# Nanobody design against a Xenorhabdus DUF5405 domain-containing protein

Target sequence: MNESIILDPKDGVYITDTRFAVVTHEKHPGKRALLQVGTYDRRYSLVGWHDSDVSLVAELVNLHVSHIRHQMRSVDDYLNTVEVITRRCQAALNLLNPDTYGGIVV

Starting nanobody: EVQLVESGGGLVQPGGSLTLSCAASGFTFSSAILAWYRQAPGKKRELVAYIFSDGETNYMKSVKGRFTISRDNAKNSVYLQMNSLRAEDTAVYYCAAVSEITQRMYWGQGTLVTVSS

Modelled complex:
Amino acid sequence: MNESIILDPKDGVYITDTRFAVVTHEKHPGKRALLQVGTYDRRYSLVGWHDSDVSLVAELVNLHVSHIRHQMRSVDDYLNTVEVITRRCQAALNLLNPDTYGGIVV
Amino acid sequence: EVQLVESGGGLVQPGGSLTLSCAASGFTFSSAILAWYRQAPGKKRELVAYIFSDGETNYMKSVKGRFTISRDNAKNSVYLQMNSLRAEDTAVYYCAAVSEITQRMYWGQGTLVTVSS
Repeated sequence: MNESIILDPKDGVYITDTRFAVVTHEKHPGKRALLQVGTYDRRYSLVGWHDSDVSLVAELVNLHVSHIRHQMRSVDDYLNTVEVITRRCQAALNLLNPDTYGGIVV
Repeated sequence: EVQLVESGGGLVQPGGSLTLSCAASGFTFSSAILAWYRQAPGKKRELVAYIFSDGETNYMKSVKGRFTISRDNAKNSVYLQMNSLRAEDTAVYYCAAVSEITQRMYWGQGTLVTVSS
């Protein structure tokens, strides 16, 4: 039953070079699906559903930081990395739901 | 005052090419994600391509390999090179920017691209 919903990364927004994508689906209004896309085979899998941008961003940041932890040399590196990734994730999520934010036409 | 001004739209035959340009002002361009959206008649506006502040790019599957997004931070401009154009690419194309600092999203007025023989 859960496999009857098709979630395609191209219908959403890729967040980082670690190949995470965020998509929505009309059968799950107000929710965001986090997909992980395989680097080699371009297959993707559902990591989880999130009811809020905060929950989604927290998971993305954790997954990304865990992936690159070996490159960090100080607590300052960690704090800067978390800040940069968090800001980028939120800005990228705005691309997914432009109508929700209303956008400023200039 | 924020401005996003698209240009470069027009009529082109299938298989042809166009370059769209978007000149921006009034916000910190180098800290923004730049994007192109398009809206075909009777359809929802859809994301086409986007470029992060560090230059990383992503594309819709249907345009990957045919379209290239790029940015020139010195000119506060973002571009969409469209090659191998198809009839289904006909749409009004919109430039958009999302500030990584303020999270505000800005839209241009759009430029029409028509692909027709």

The target site combined a helical stretch, from Arg87 to Asp99, with loops around Tyr14 and Ile104. The nanobody's CDR1 and CDR3 met the helical stretch, CDR2 bridged it to the Tyr14 loop, and binder residues 105 to 107 lay along the target's C-terminal tail. Numbering is sequential along each chain, not by an antibody scheme.

All structures and effects came from comparing computed models, and none was measured. Each round mutated the parent sequence, meaning the best nanobody so far.

## 1. Phe52Trp

Phe52, in CDR2, rested against target Ile15 and Arg88. Predicted affinity increased with tryptophan, which was carried forward. The larger ring also reached target Thr16 and Ala92 and hydrogen-bonded to the backbone of target Tyr14. These additions may explain the gain, although neighboring contacts shifted too.

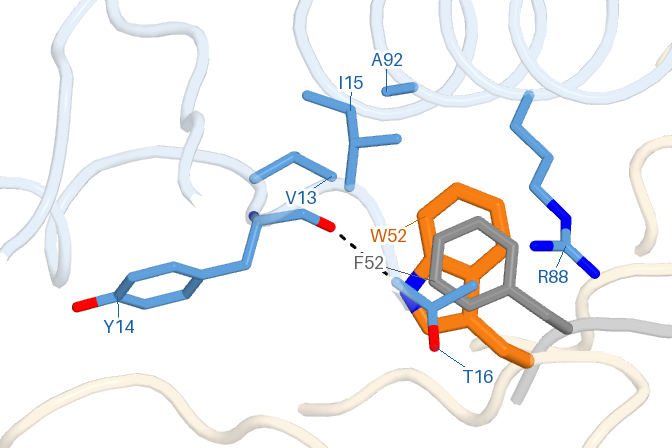
Phe52Trp, with the old side chain gray, the new one orange, and target residues including Tyr14, Ile15 and Arg88 blue. The close-ups each come from a single predicted structure, whose polar contacts are dashed; the description keeps to bonds found in a majority of the models.

## 2. Arg104Asp/Met105Gln

In CDR3, Arg104 grazed target Ile104, while Met105 contacted target Pro98 and paired its backbone with that of Ile104. The calculation strongly disfavored the pair. Asp104 had no stable partner, and Gln105 kept the backbone bond but moved to target Asn94. Either the charge reversal or the loss of nonpolar packing could have been responsible.

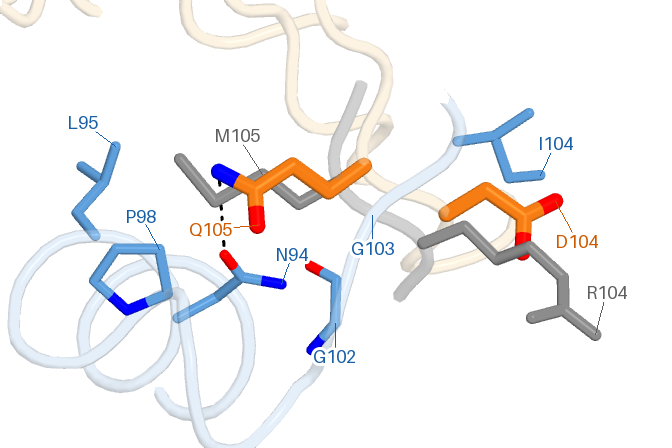
Arg104Asp/Met105Gln near target Asn94, Pro98 and Ile104.

## 3. Glu56Asp

Glu56, in CDR2, only brushed target Thr16. Shortening it left predicted affinity about the same, and the parent sequence stayed. Asp56 formed a hydrogen bond to that threonine, a reminder that an added bond need not bring a net benefit.

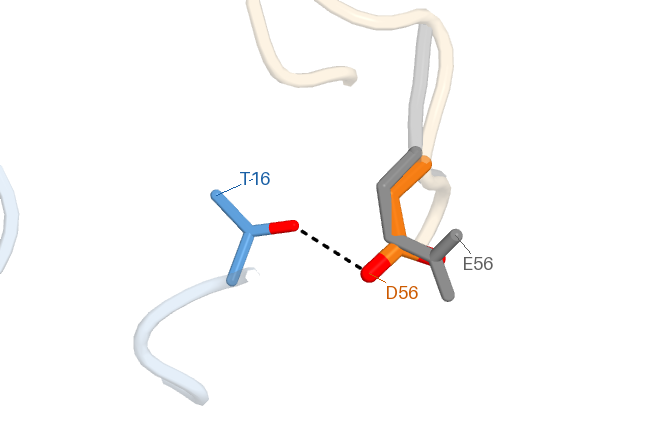
Glu56Asp beside target Thr16.

## 4. Trp52Phe/Met105Gln

Trp52 spanned the target's Tyr14 loop and helix, and Met105 lay against target Pro98. Predicted affinity decreased when both were replaced. Phe52 could not hydrogen-bond to the loop backbone, and Gln105 shifted to target Gly103. Undoing round 1 probably contributed, but the two effects were not separated.

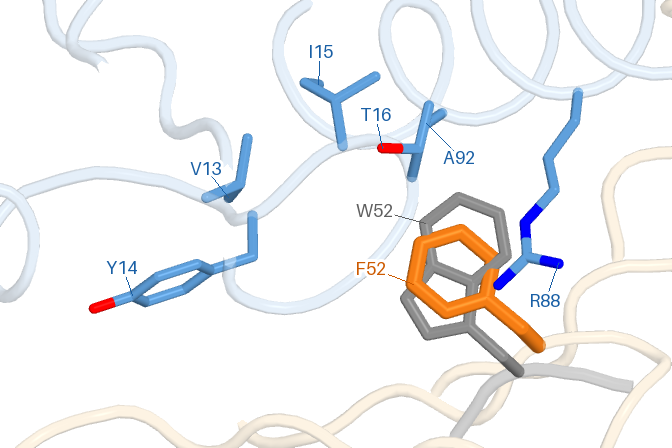
Trp52Phe among target Tyr14, Ile15, Thr16, Arg88 and Ala92.

## 5. Tyr50Arg

Tyr50, in CDR2, sat against target Val13 and Leu95 and hydrogen-bonded to the backbone of target Tyr14. Arginine was heavily disfavored, and the complex could not be modelled reliably. A flexible, charged side chain was presumably a poor substitute for a ring on this hydrophobic patch.

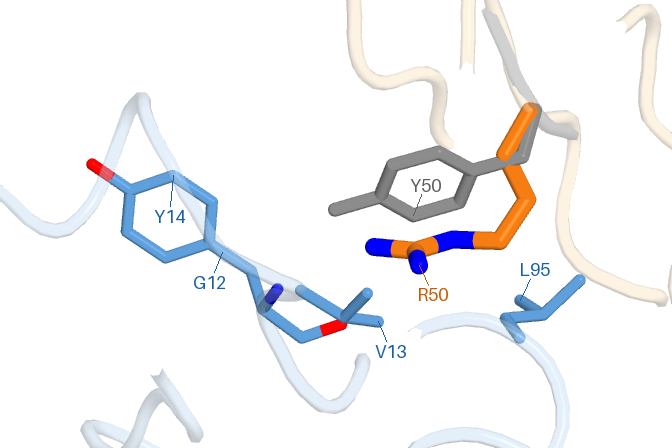
Tyr50Arg laid onto the parent's pose, with target Val13, Tyr14 and Leu95.

## 6. Gln103Tyr

Gln103, in CDR3, touched target Gln90 and hydrogen-bonded to the backbone of target Arg87 and Ala91. Tyrosine lowered predicted affinity. It leaned on target Arg87 and Gln90 and kept a backbone bond to target Asn94, but both side-chain hydrogen bonds disappeared. Ring packing apparently did not make up for the amide.

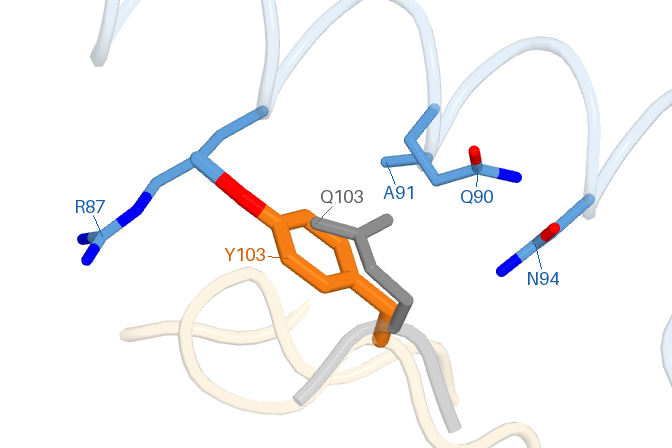
Gln103Tyr with target Arg87, Gln90, Ala91 and Asn94.

## 7. Ile33Glu/Met105Gly

Ile33, in CDR1, covered target Ala91 and Leu95, while Met105 met target Pro98. Predicted affinity fell sharply, and no dependable binding arrangement emerged. Placing a carboxylate on a nonpolar surface and removing the methionine side chain were both plausible causes.

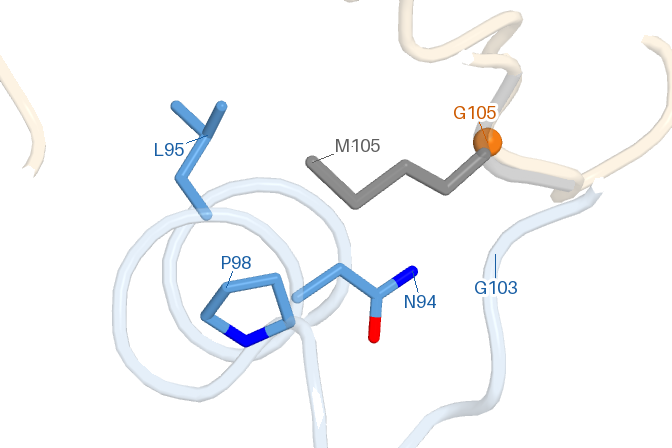
Met105Gly superimposed on the parent's pose, near target Asn94, Leu95 and Pro98.

## 8. Glu56Gly

This mutation removed the CDR2 side chain that skimmed target Thr16. It was disfavored by the calculation. Gly56 made no lasting contact, and binder Asp54 traded its hydrogen bond to target Thr16 for a salt bridge to target Arg88. Since aspartate had been tolerated, lost charge or added loop flexibility may have mattered.

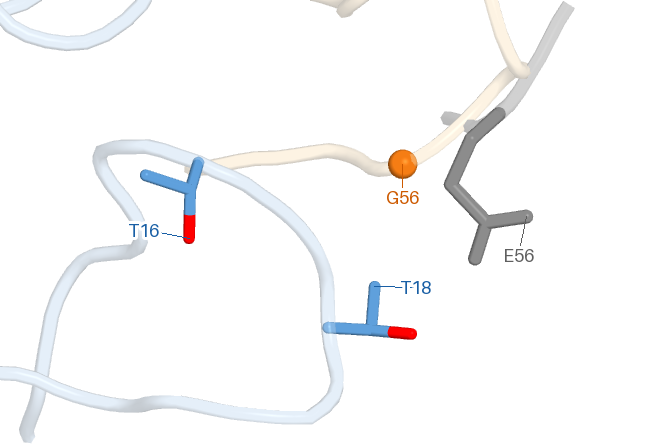
Glu56Gly near target Thr16 and Thr18.

## 9. Glu100Arg

Glu100, in CDR3, lay at the edge of contact with target Arg87 and Arg88. Arginine caused a large decrease in predicted affinity and left the nanobody's placement uncertain. Repulsion from the two target arginines was a likely reason, since charges act beyond direct contact.

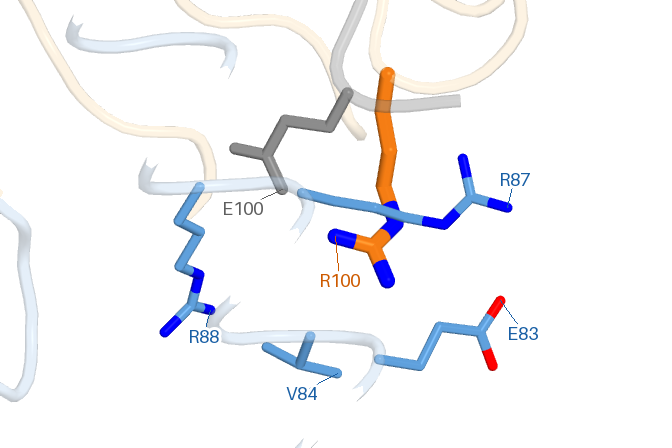
Glu100Arg overlaid on the parent's pose, with target Glu83, Val84, Arg87 and Arg88.

## 10. Val98Tyr

Val98, in CDR3, contacted target Ala91 and Leu95. The calculation favored tyrosine, which joined Trp52 in the parent sequence. Tyr98 lay against target Ala91 and Asn94, and binder Trp52 now reached Ala91 too. Broader coverage of the helix may have outweighed the loss of several hydrogen bonds, including that from Trp52 to target Tyr14.

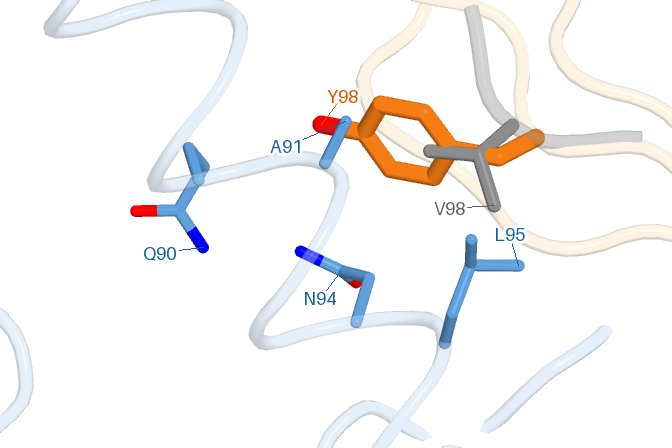
Val98Tyr against target Gln90, Ala91, Asn94 and Leu95.

## 11. Glu100Lys

Glu100 now made only glancing contact with target Arg87. With lysine, predicted affinity dropped steeply. Lys100 found no consistent partner, and binder Trp52 lost contact with target Ile15 and Arg88. As in round 9, a positive charge seemed poorly suited to this basic part of the helix.

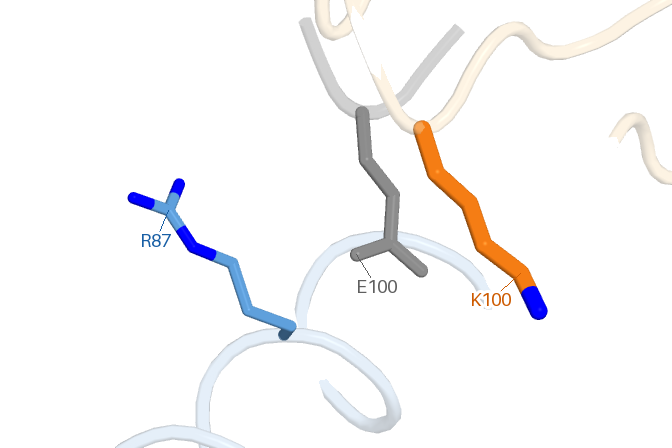
Glu100Lys beside target Arg87.

## 12. Trp52Phe

Trp52 touched target Ile15, Thr16, Arg88 and Ala91. Restoring phenylalanine alone decreased predicted affinity. Of those contacts, only the one with Thr16 survived, suggesting that the smaller ring bridged loop and helix less well.

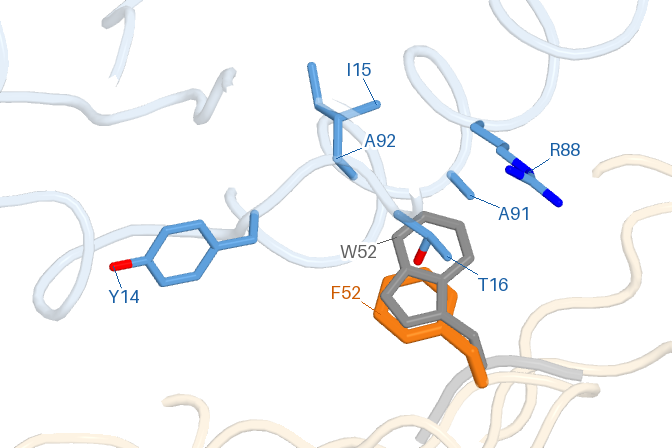
Trp52Phe with target Ile15, Thr16, Arg88 and Ala91.

## 13. Trp52Phe/Met105Arg

Here the same replacement of the bridging tryptophan accompanied a mutation of Met105, which now rested on target Asn94 and Leu95. The combination was disfavored. Arg105 hydrogen-bonded to target Asn94, Pro98 and Gly102, while Phe52 again kept only target Thr16. The new bonds apparently did not offset the ring change, and arginine's own effect remained unknown.

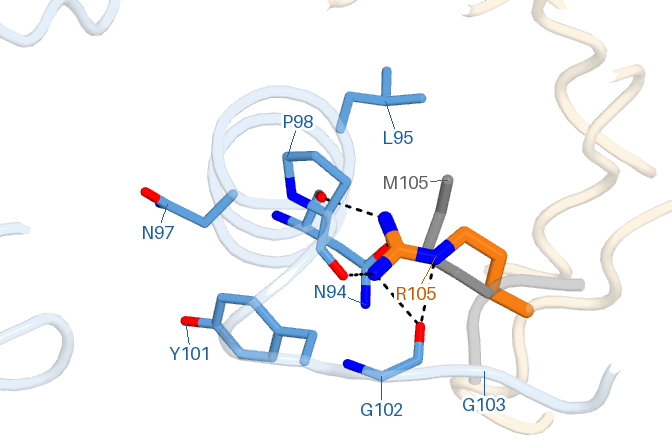
Met105Arg near target Asn94, Pro98 and Gly102.

## 14. Trp52Asp

A small acid replaced the ring that linked target Ile15 and Thr16 with Arg88 and Ala91. Predicted affinity was essentially unchanged, and the parent sequence kept tryptophan. Asp52 scarcely reached target Thr16, so packing did not explain the result. A close approach between binder Glu56 and target Asp17 also vanished, and relief of that repulsion may have compensated.

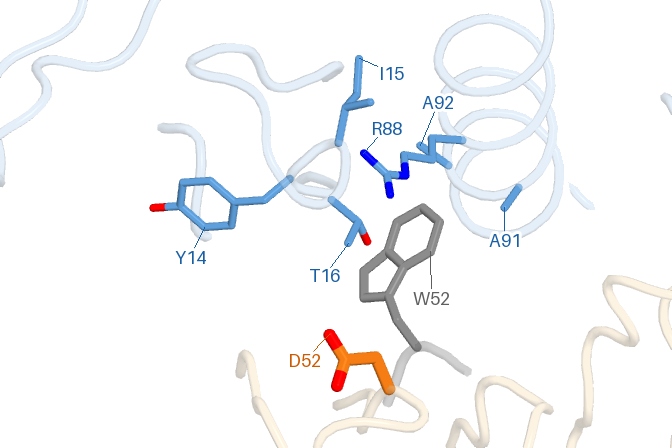
Trp52Asp among target Ile15, Thr16, Arg88 and Ala91.

## 15. Tyr50Lys

Tyr50 still contacted target Val13, Leu95 and the Tyr14 backbone. The calculation strongly disfavored lysine and gave no trustworthy structure of the complex. Together with round 5, this suggested that the patch suited tyrosine's ring and hydroxyl far better than a positive charge.

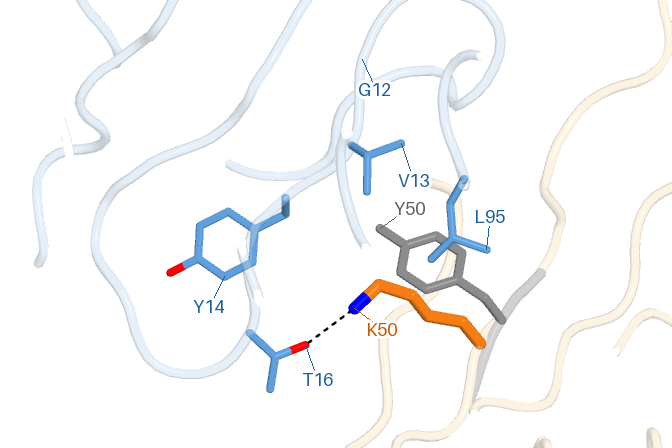
Tyr50Lys laid onto the parent's pose, near target Val13, Tyr14 and Leu95.

## 16. Met105Glu

Met105 lay on target Asn94 and Leu95, with its backbone bonded to target Ile104. A large loss of predicted affinity followed the mutation. Glu105 touched target Pro98 but lost the backbone bond, and binder Val2 and Leu4 parted from target Val106. The carboxylate may have unsettled the pairing with the target's tail.

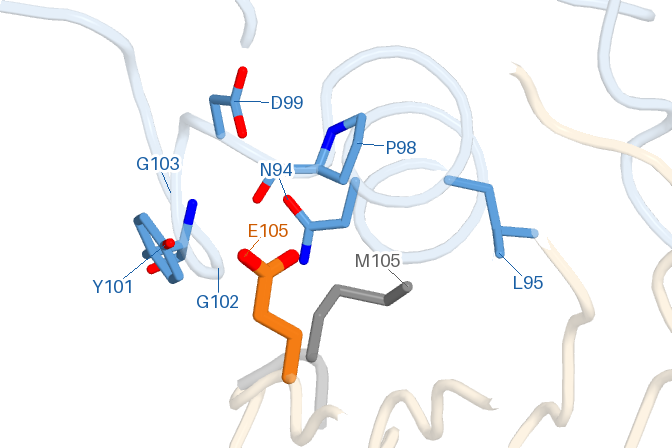
Met105Glu with target Asn94, Leu95, Pro98 and Asp99.

## 17. Trp52Gln/Asn58Val

In CDR2, Trp52 joined the target's loop and helix, and Asn58 leaned on target Tyr14. Changing both was heavily disfavored. Gln52 only grazed target Arg88, and Val58 met target Leu7 instead of Tyr14. Given round 14, losing the tryptophan ring was not a sufficient explanation, and neither mutation could be singled out.

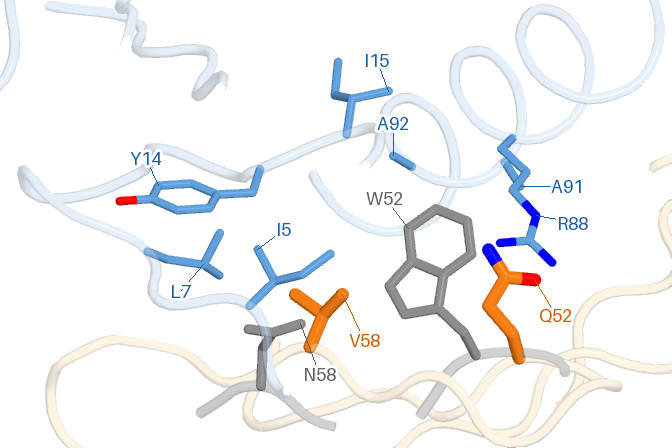
Trp52Gln/Asn58Val near target Leu7, Tyr14 and Arg88.

## 18. Ser53Asp/Tyr59Arg

Also in CDR2, Ser53 had no regular contact with the target, and Tyr59 just reached target Lys10. Predicted affinity increased, and both mutations were kept. Neither new residue gained a contact. However, binder Trp52 and Asp54 regained their hydrogen bonds to target Tyr14 and Thr16, respectively, and binder Asp54 and Glu56 no longer crowded target Asp17. The pair may have acted indirectly by repositioning CDR2.

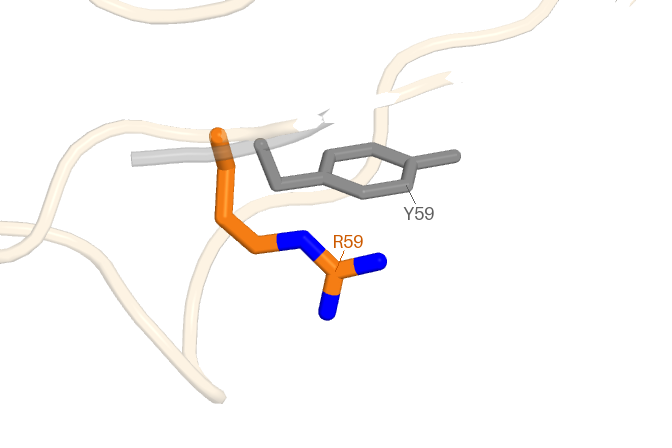
Tyr59Arg, with no target residue close enough to be drawn.

## 19. Asn58Gly

Asn58 rested against target Tyr14. Glycine made little difference to predicted affinity and was not adopted. That contact disappeared, as did a salt bridge from binder Lys61 to target Asp8, suggesting that neither was essential.

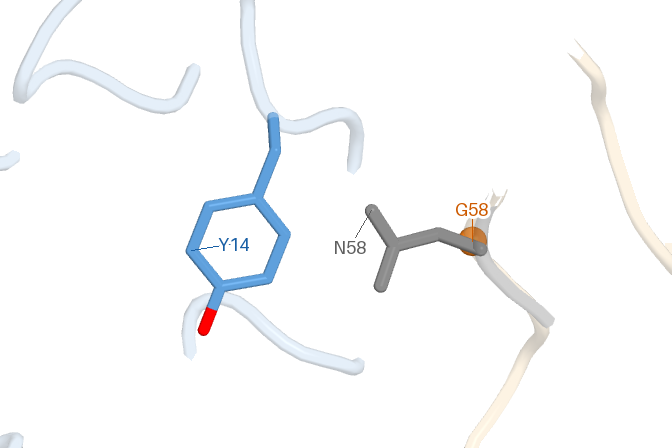
Asn58Gly beside target Tyr14.

## The best design and what the predictions favored

The best design carried Phe52Trp/Ser53Asp/Tyr59Arg/Val98Tyr. Its interface was modelled with confidence, and its predicted affinity was far above that of the starting nanobody.

Its sequence: EVQLVESGGGLVQPGGSLTLSCAASGFTFSSAILAWYRQAPGKKRELVAYIWDDGETNRMKSVKGRFTISRDNAKNSVYLQMNSLRAEDTAVYYCAAYSEITQRMYWGQGTLVTVSS

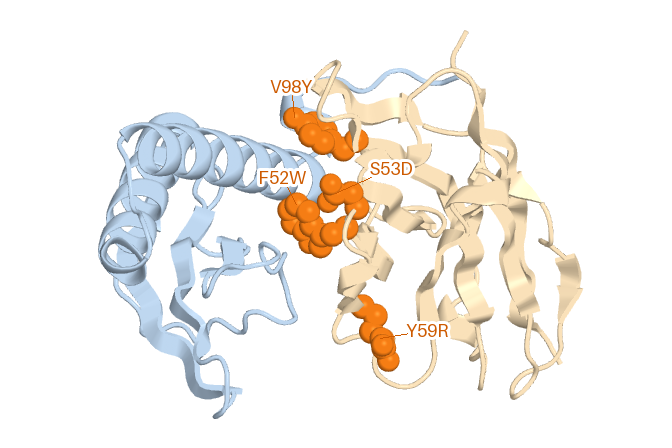
The final complex, with the target pale blue, the binder pale orange and the mutated side chains as orange spheres.

The predictions favored aromatic binder residues across the target's helix and Tyr14 loop: tyrosine at 50 and 98, and tryptophan over phenylalanine at 52, although aspartate there did about as well as tryptophan. Binder Ile33 added nonpolar contact with target Leu95, and glutamine was preferred to tyrosine at binder position 103. Binder Met105 and Trp107 held the target's tail through backbone hydrogen bonds, and no variant replacing that methionine was favored.

At the binder's periphery, the predictions favored keeping glutamate at 100 and an acid at 56, and adding Asp53 and Arg59 as a pair, while position 58 tolerated glycine. The clearest things to avoid were a positive charge at 50 or 100 and glutamate at 105.